# Mutations in a nanobody designed against ribosomal protein bL21

An isoleucine on a strand of the target formed the hub of the binding site, surrounded by nonpolar and aromatic side chains from the nanobody. The target was the large ribosomal subunit protein bL21 from Gammaproteobacteria. All structures and binding outcomes described here were predicted by computation, and none was measured.

Target sequence: MQAIISSGGKQFKVGKGSKINVEKLNLNVGDKIIFDKVLAIIAENSNVIGKPHIEGASVDGKIIEQYRGEKVTIIKFKRRKHYKKKQGHRQNYTRVEILKIKDK

Starting nanobody sequence: EVQLVESGGGLVQTGGSLRLSCTASGSDIILDVMGWYRQVPGTQYELVAGISLGGSTNYEDSVKGRFTISRDNAKNTLYLQMNSLKPEDTGMYYCAGVNLQELTVSWGQGTQVTVSS

This is the structural model for those sequences.
């Protein structure tokens, strides 16, 4: 059984034991989480598609890592005009292990 | 981006037949799983039938033996042949599909099926 879930505006295909990196969550390693934005459940004998989400469906996970990624610097270069802002981006994610897919 | 458009709904008497069609359009529109859903307004969506890209099918118990789902992958079209219709089959029928590569879900706007006694 697999599910498509949405977290942080991104979609993930998951099954029991899947490990996914989602947008940072303010939770501790070992904490449990419930993903309630389930877009689809795909199984051999049952395929359910949400509009946009399947009511009553959820996916249980456990936080296994909090990661702070490398900072990515975006530099704009123009002909001697003001550079108003140097933008830095840091890719932070929460690593989650999928424990269970609840189809209802 | 995939767009699904249903057709073939209408008013029919008990015991009658209808054939629904759902055409997918857009670029790169392979839908790995497709299905028909129905709803009476104010109720939850009910799965009617599903079909995989490989042709595996599943049906709700109340429609088994009466409805047949099929797909034409060359035309990106999903069909539902509905026979021996009953008043309880009345509802808005929706086509839905899932792209497993892009992890996207698409729904049509629906087509009304009304079965009179």
């Amino acid at each position: 059984m697999q599910a498509i879930i949405s977290s942080g505006g991104k979609q993930f295909k998951v099954g029991k034991g899947s490990k996914i990196n989602v947008e940072k969550l303010n939770l501790n390693v070992g904490d449990k989480i419930i993903f309630d934005k389930v877009l689809a459940i795909i199984a051999e004998n049952s395929n359910v598609i949400g509009k946009p989400h399947i009511e009553g469906a959820s996916v249980d996970g456990k936080i296994i890592e909090q990661y702070r990624g490398e900072k990515v610097t975006i530099i704009k270069f123009k002909r001697r005009k003001h550079y108003k802002k140097k933008q830095g981006h840091r890719q932070n994610y929460t690593r989650v292990e999928i424990l269970k897919i609840k189809d209802k | 981006e995939v767009q699904l458009v249903e057709s073939g709904g209408g008013l029919v008497q008990t015991g009658g037949s209808l054939r629904l069609s759902c055409t997918a359009s857009g670029s790169d529109i392979i839908l790995d799983v497709m299905g028909w859903y129905r709803q009476v307004p104010g109720t939850q969506y009910e799965l009617v039938a599903g079909i995989s890209l490989g042709g595996s099918t599943n049906y709700e118990d109340s429609v088994k033996g009466r409805f047949t789902i099929s797909r034409d992958n060359a035309k990106n079209t999903l069909y539902l042949q509905m026979n021996s219709l009953k008043p309880e089959d009345t509802g808005m029928y929706y086509c839905a599909g899932v792209n497993l590569q892009e992890l996207t879900v698409s729904w049509g706007q629906g087509t009304q099926v009304t079965v009179s006694s």

Residues are numbered sequentially along each chain, without an antibody numbering scheme. The central isoleucine, target I49, lay against binder A96, V98 and V105 in CDR3 and Y37 and W107 in the framework. Binder Y37 also formed hydrogen bonds to the target backbone at N47 and I49, as did W107 at G50. Each trial was compared with the incumbent, the best design up to that point.

Trial 1. L103V, in CDR3, was predicted to be damaging. The leucine had rested against target I4, Q11, F12 and K13. The shorter valine no longer reached K13, which met binder L100 instead. Elsewhere, binder Y45 lost its hydrogen bond to target K51, and V105 came away from target I49. Leucine's extra reach may have helped to seat the whole loop, and the starting design remained the incumbent.

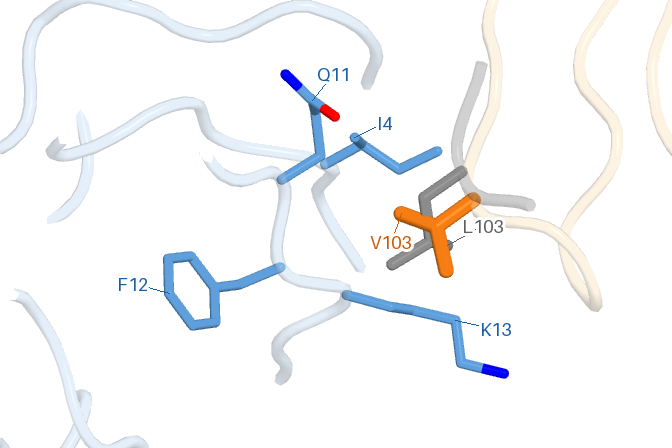
L103V is shown with target I4, Q11, F12 and K13, with the old side chain in gray, the new one in orange and target residues in blue. Each close-up shows one of several predicted models, with close polar atoms joined by dashes; only those that persist from model to model count as bonds in the text.

Trial 2. With A96L in CDR3, predicted binding was much weaker. The alanine had sat directly against target I49, whereas the leucine variant could not be placed reliably on the target. The space beside I49 probably had room for a methyl group but not for a branched side chain, so alanine was kept.

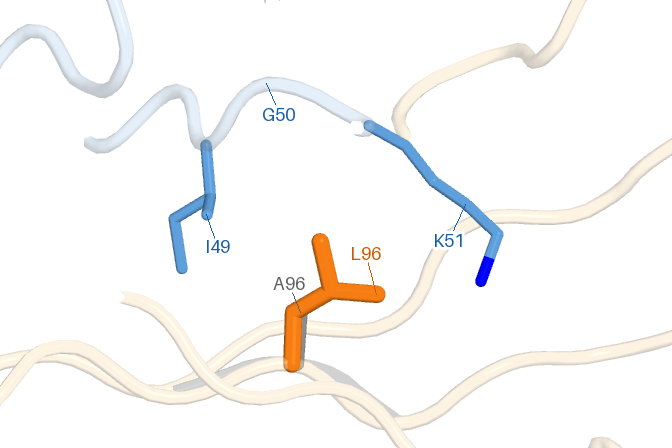
A96L is shown beside target I49, G50 and K51.

Trial 3. A96G/L103V weakened predicted binding. Glycine, lacking alanine's methyl group, only grazed target I49, while V103 this time kept all the partners of the leucine. Binder V33 gained contact with target I42 and I49, and binder S56 formed a hydrogen bond to the backbone of target E44. Against this, the hydrogen bonds from binder Y37 to target N47 and from binder Y45 to target K51 were lost, as was the contact of V105 with target L39. Since L103V was unfavorable alone, the part played by glycine was unclear. Neither mutation was retained.

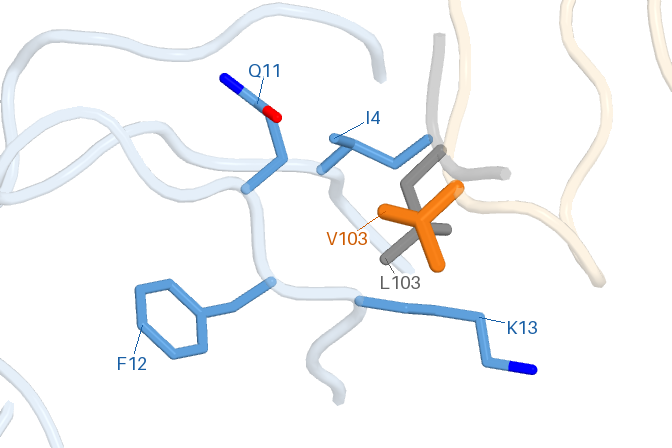
The L103V mutation is shown with target I4, Q11, F12 and K13.

Trial 4. V98L, in CDR3, was predicted to be advantageous. Valine had reached only target I49, whereas leucine kept that contact and extended to A40 and I42. Fuller burial of this nonpolar strand surface probably outweighed the loss of the hydrogen bond from binder Y37 to target N47 and of the contact between V105 and target L39. The V98L design became the incumbent.

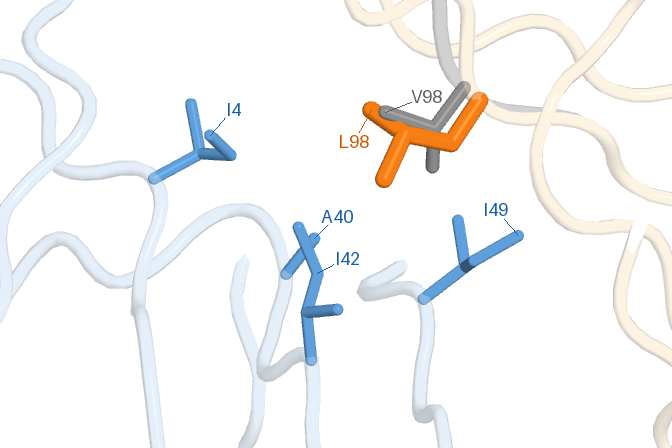
V98L is shown among target I4, A40, I42 and I49.

Trial 5. Predicted binding was weaker with N58I, in CDR2. In the incumbent, the asparagine only brushed target N45, S46 and N47. Isoleucine settled against N45 and S46, and binder V105 regained target L39. The closer contact may have carried a cost, because isoleucine can screen polar groups from water without offering them a hydrogen bond. The mutation was dropped.

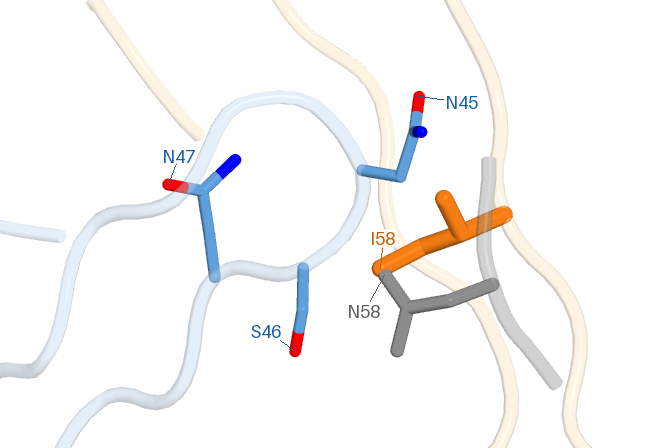
N58I is shown next to target N45, S46 and N47.

Trial 6. The CDR3 mutation G97F was predicted to be damaging. Like the glycine, phenylalanine made only marginal contact with target I49, so its ring found no real partner on the target. The only contact gained was between binder N58 and target N45. These contacts did not explain the result, and glycine stayed.

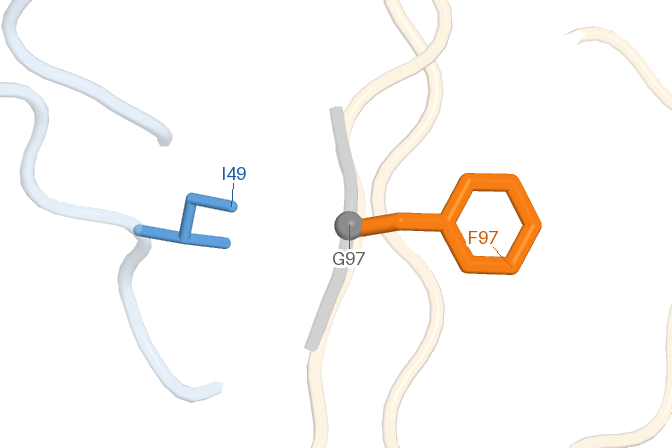
G97F is shown with target I49.

Trial 7. N58T gave stronger predicted binding. Threonine replaced the asparagine's glancing contacts with closer packing against target N45, and binder V105 again met target L39. Isoleucine had made these gains too, so they could not alone account for the outcome. Threonine is smaller and carries a hydroxyl, which probably suited this polar stretch better, although no hydrogen bond from it to the target was seen. N58T/V98L became the incumbent.

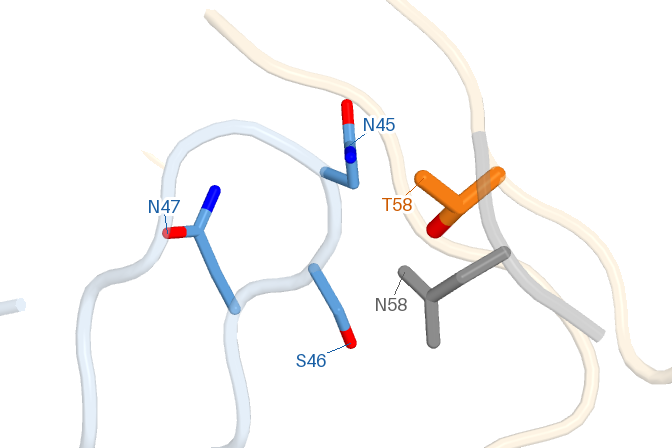
N58T is shown next to target N45, S46 and N47.

Trial 8. G97R/V105E, both in CDR3, was predicted to be severely damaging. V105 had covered target L39 and I49, while G97 lay at the fringe of I49. The variant had no dependable bound arrangement. A carboxylate would be costly to bury against those nonpolar residues, but its effect could not be separated from that of the arginine. Both mutations were discarded.

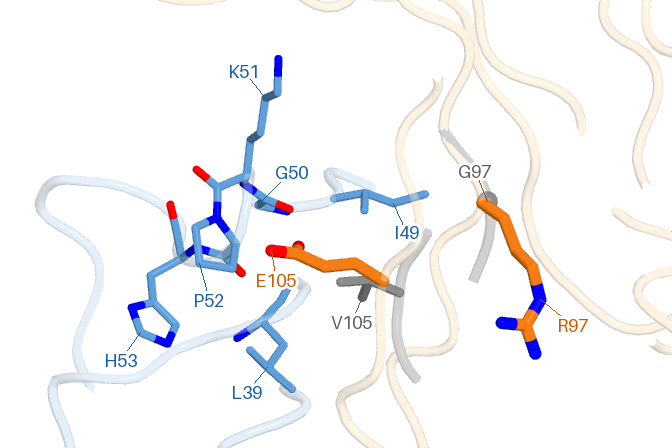
G97R/V105E is shown laid onto the earlier design's pose, with target L39, I49, G50, K51, P52 and H53.

Trial 9. With G97F/L98F, predicted binding was far weaker. L98 had spanned target A40, I42 and I49, and the variant's position was too uncertain for new contacts to be assigned. Adjacent aromatic rings may have crowded this part of CDR3, where G97F had already been unfavorable alone. The incumbent stood.

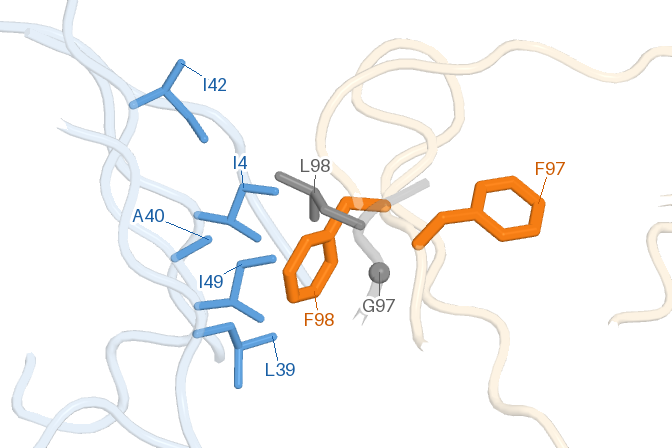
G97F/L98F is shown with target I4, L39, A40, I42 and I49.

Trial 10. L98M/L103W greatly weakened predicted binding. It replaced both the leucine on target A40, I42 and I49 and the leucine on target I4, Q11, F12 and K13, and no reliable complex emerged. Methionine is more flexible than leucine and tryptophan much larger, so hydrophobic character alone was apparently not enough. Neither mutation could be singled out, and neither was kept.

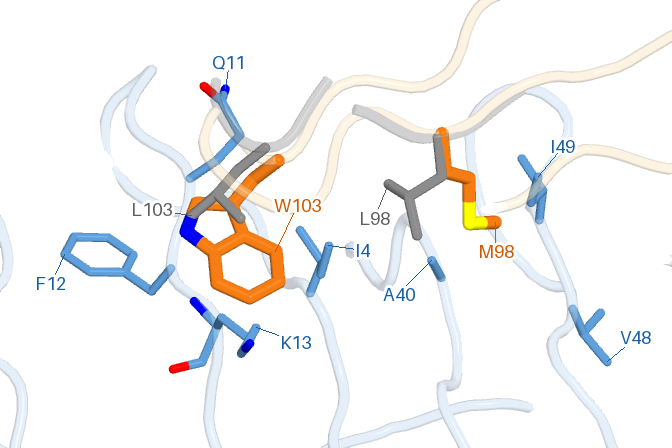
L98M/L103W is shown superimposed on the earlier design's pose, with target I4, Q11, F12, K13, A40, V48 and I49.

Trial 11. L98Q/L103F was predicted to be highly damaging. The same leucines were removed from their patches, and what their replacements touched could not be established. Glutamine would have brought a polar amide to a nonpolar surface, and phenylalanine a rigid ring to the area around target F12. Either or both could have been responsible, and the leucines were retained.

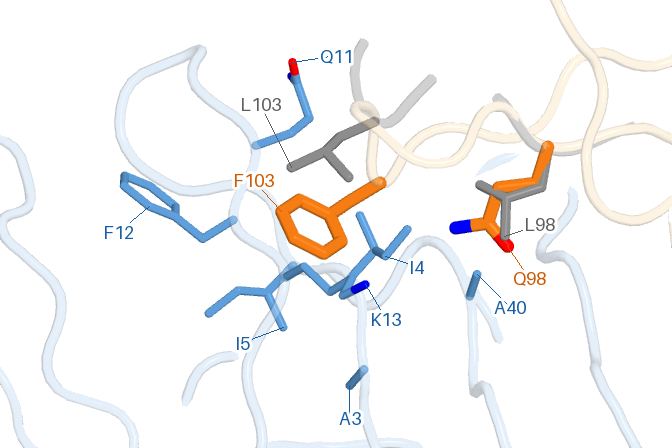
L98Q/L103F is shown laid onto the earlier design's pose, with target A3, I4, I5, Q11, F12, K13 and A40.

Trial 12. Predicted binding was much weaker with G97D. Although the glycine had scarcely met target I49, aspartate left the nanobody without a well-defined placement. A charge held close to the backbone may have disturbed the neighboring binder residues A96 and L98, both of which lay on I49. The incumbent was unchanged.

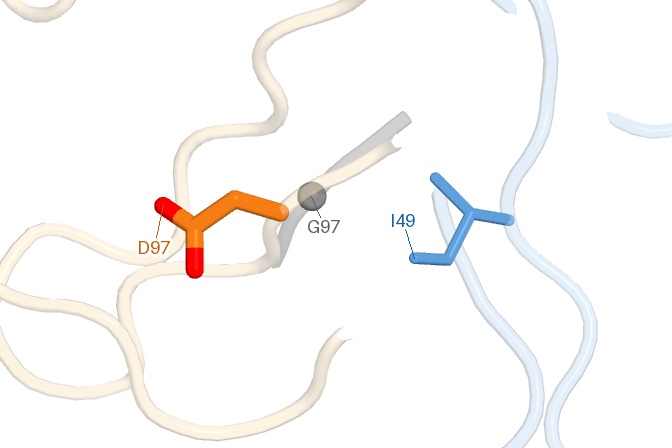
G97D is shown with target I49.

Trial 13. G97E was predicted to be damaging, though less so than G97D. Glutamate remained at the edge of target I49, as glycine had, and binder V105 lost contact with target L39. Since aromatic and acidic replacements were both unfavorable, glycine probably mattered for the shape or internal fit of CDR3. It was kept.

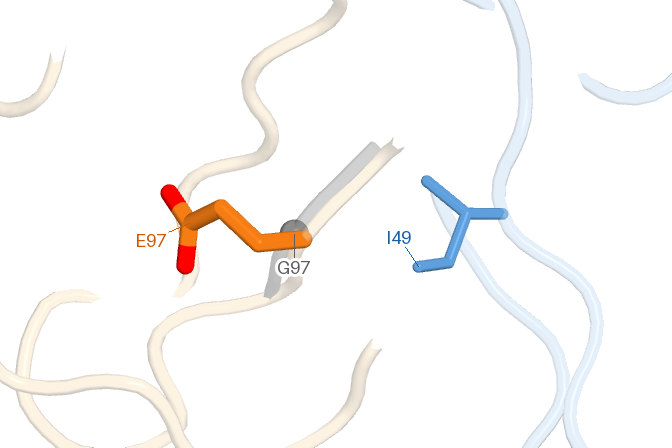
G97E is shown with target I49.

Trial 14. L98F alone made predicted binding far weaker. Leucine's fit against target A40, I42 and I49 gave way to a complex too uncertain to interpret, showing that this mutation could cause a large loss without G97F. Taken with V98L, the result suggested a narrow preference in which valine underfilled the site and phenylalanine was too bulky or too flat. Leucine remained.

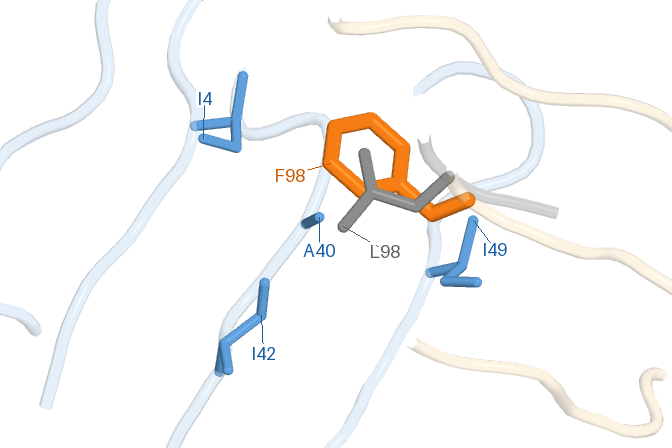
L98F is shown among target I4, A40, I42 and I49.

Trial 15. V105W was predicted to be severely damaging. Valine had fitted against target L39 and I49, but the tryptophan variant found no convincing position on the target. The indole ring was probably too large for this side of the nonpolar cluster, and the mutation was rejected.

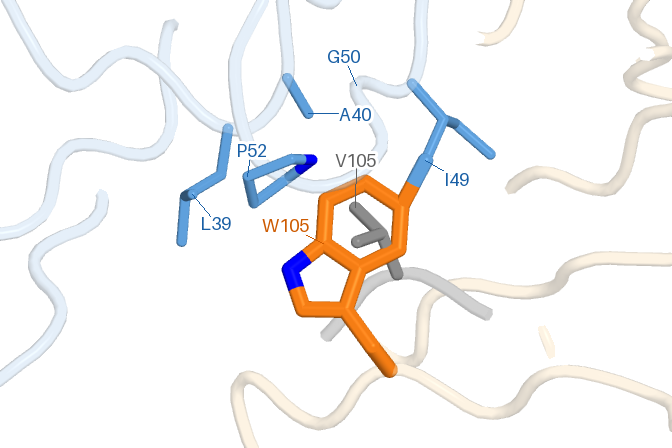
V105W is shown with target L39, A40, I49, G50 and P52.

Trial 16. S52T/N99S, in CDR2 and CDR3 respectively, was predicted to be advantageous. Neither original residue had made a persistent contact with the target. T52 now lightly touched target N47, while S99 still had no regular partner. These contacts did little to explain the gain, which may have come from an effect on loop shape and could not be assigned to either mutation. Both were carried forward.

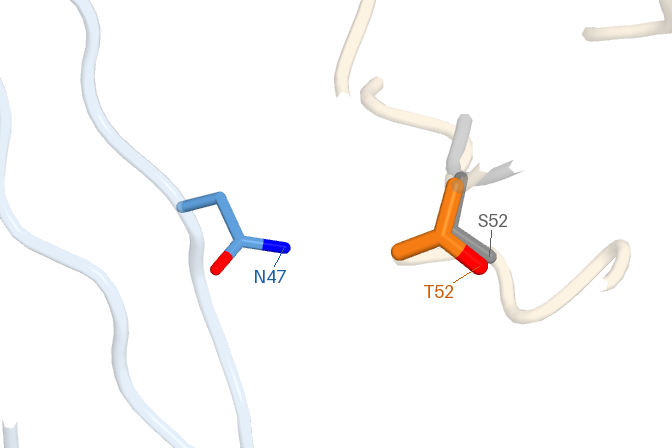
The S52T mutation is shown with target N47.

The best design overall was S52T/N58T/V98L/N99S. Its predicted binding was much stronger than that of the starting nanobody, and its interface was modelled with confidence.

Final nanobody sequence: EVQLVESGGGLVQTGGSLRLSCTASGSDIILDVMGWYRQVPGTQYELVAGITLGGSTTYEDSVKGRFTISRDNAKNTLYLQMNSLKPEDTGMYYCAGLSLQELTVSWGQGTQVTVSS

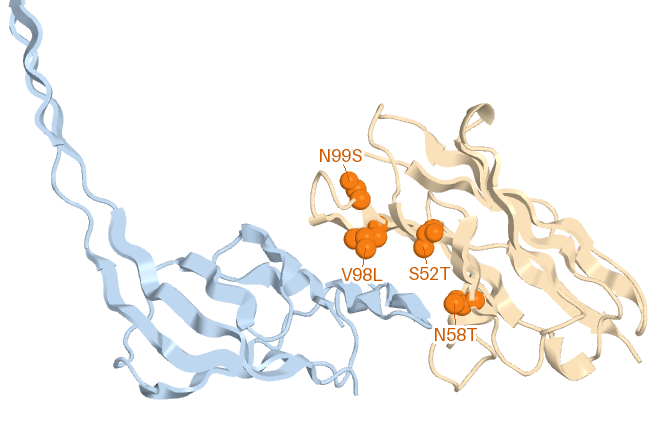
The whole final complex is shown with the target in pale blue, the binder in pale orange and the side chains that differ from the start as orange spheres.

Overall, the predictions favored a closely fitted nonpolar cluster around target I49, with alanine at binder position 96, leucine at 98 extending to target A40 and I42, and valine at 105 reaching target L39. Leucine was also preferred at 103, against target I4, Q11 and F12. Framework residues Y37, Y45 and W107 were never varied, but supplied packing and hydrogen bonds along target I49, G50 and K51. At the polar rim, the predictions favored threonine over asparagine or isoleucine at binder position 58, although its packing did not persist in the final model, and they favored T52 and S99 as a pair. They argued against replacing G97, shortening L103, or adding the bulk of leucine at 96, phenylalanine at 98 or tryptophan at 105. Polar or charged residues at 98 and 105 also appeared unfavorable, though these were tried only alongside other mutations.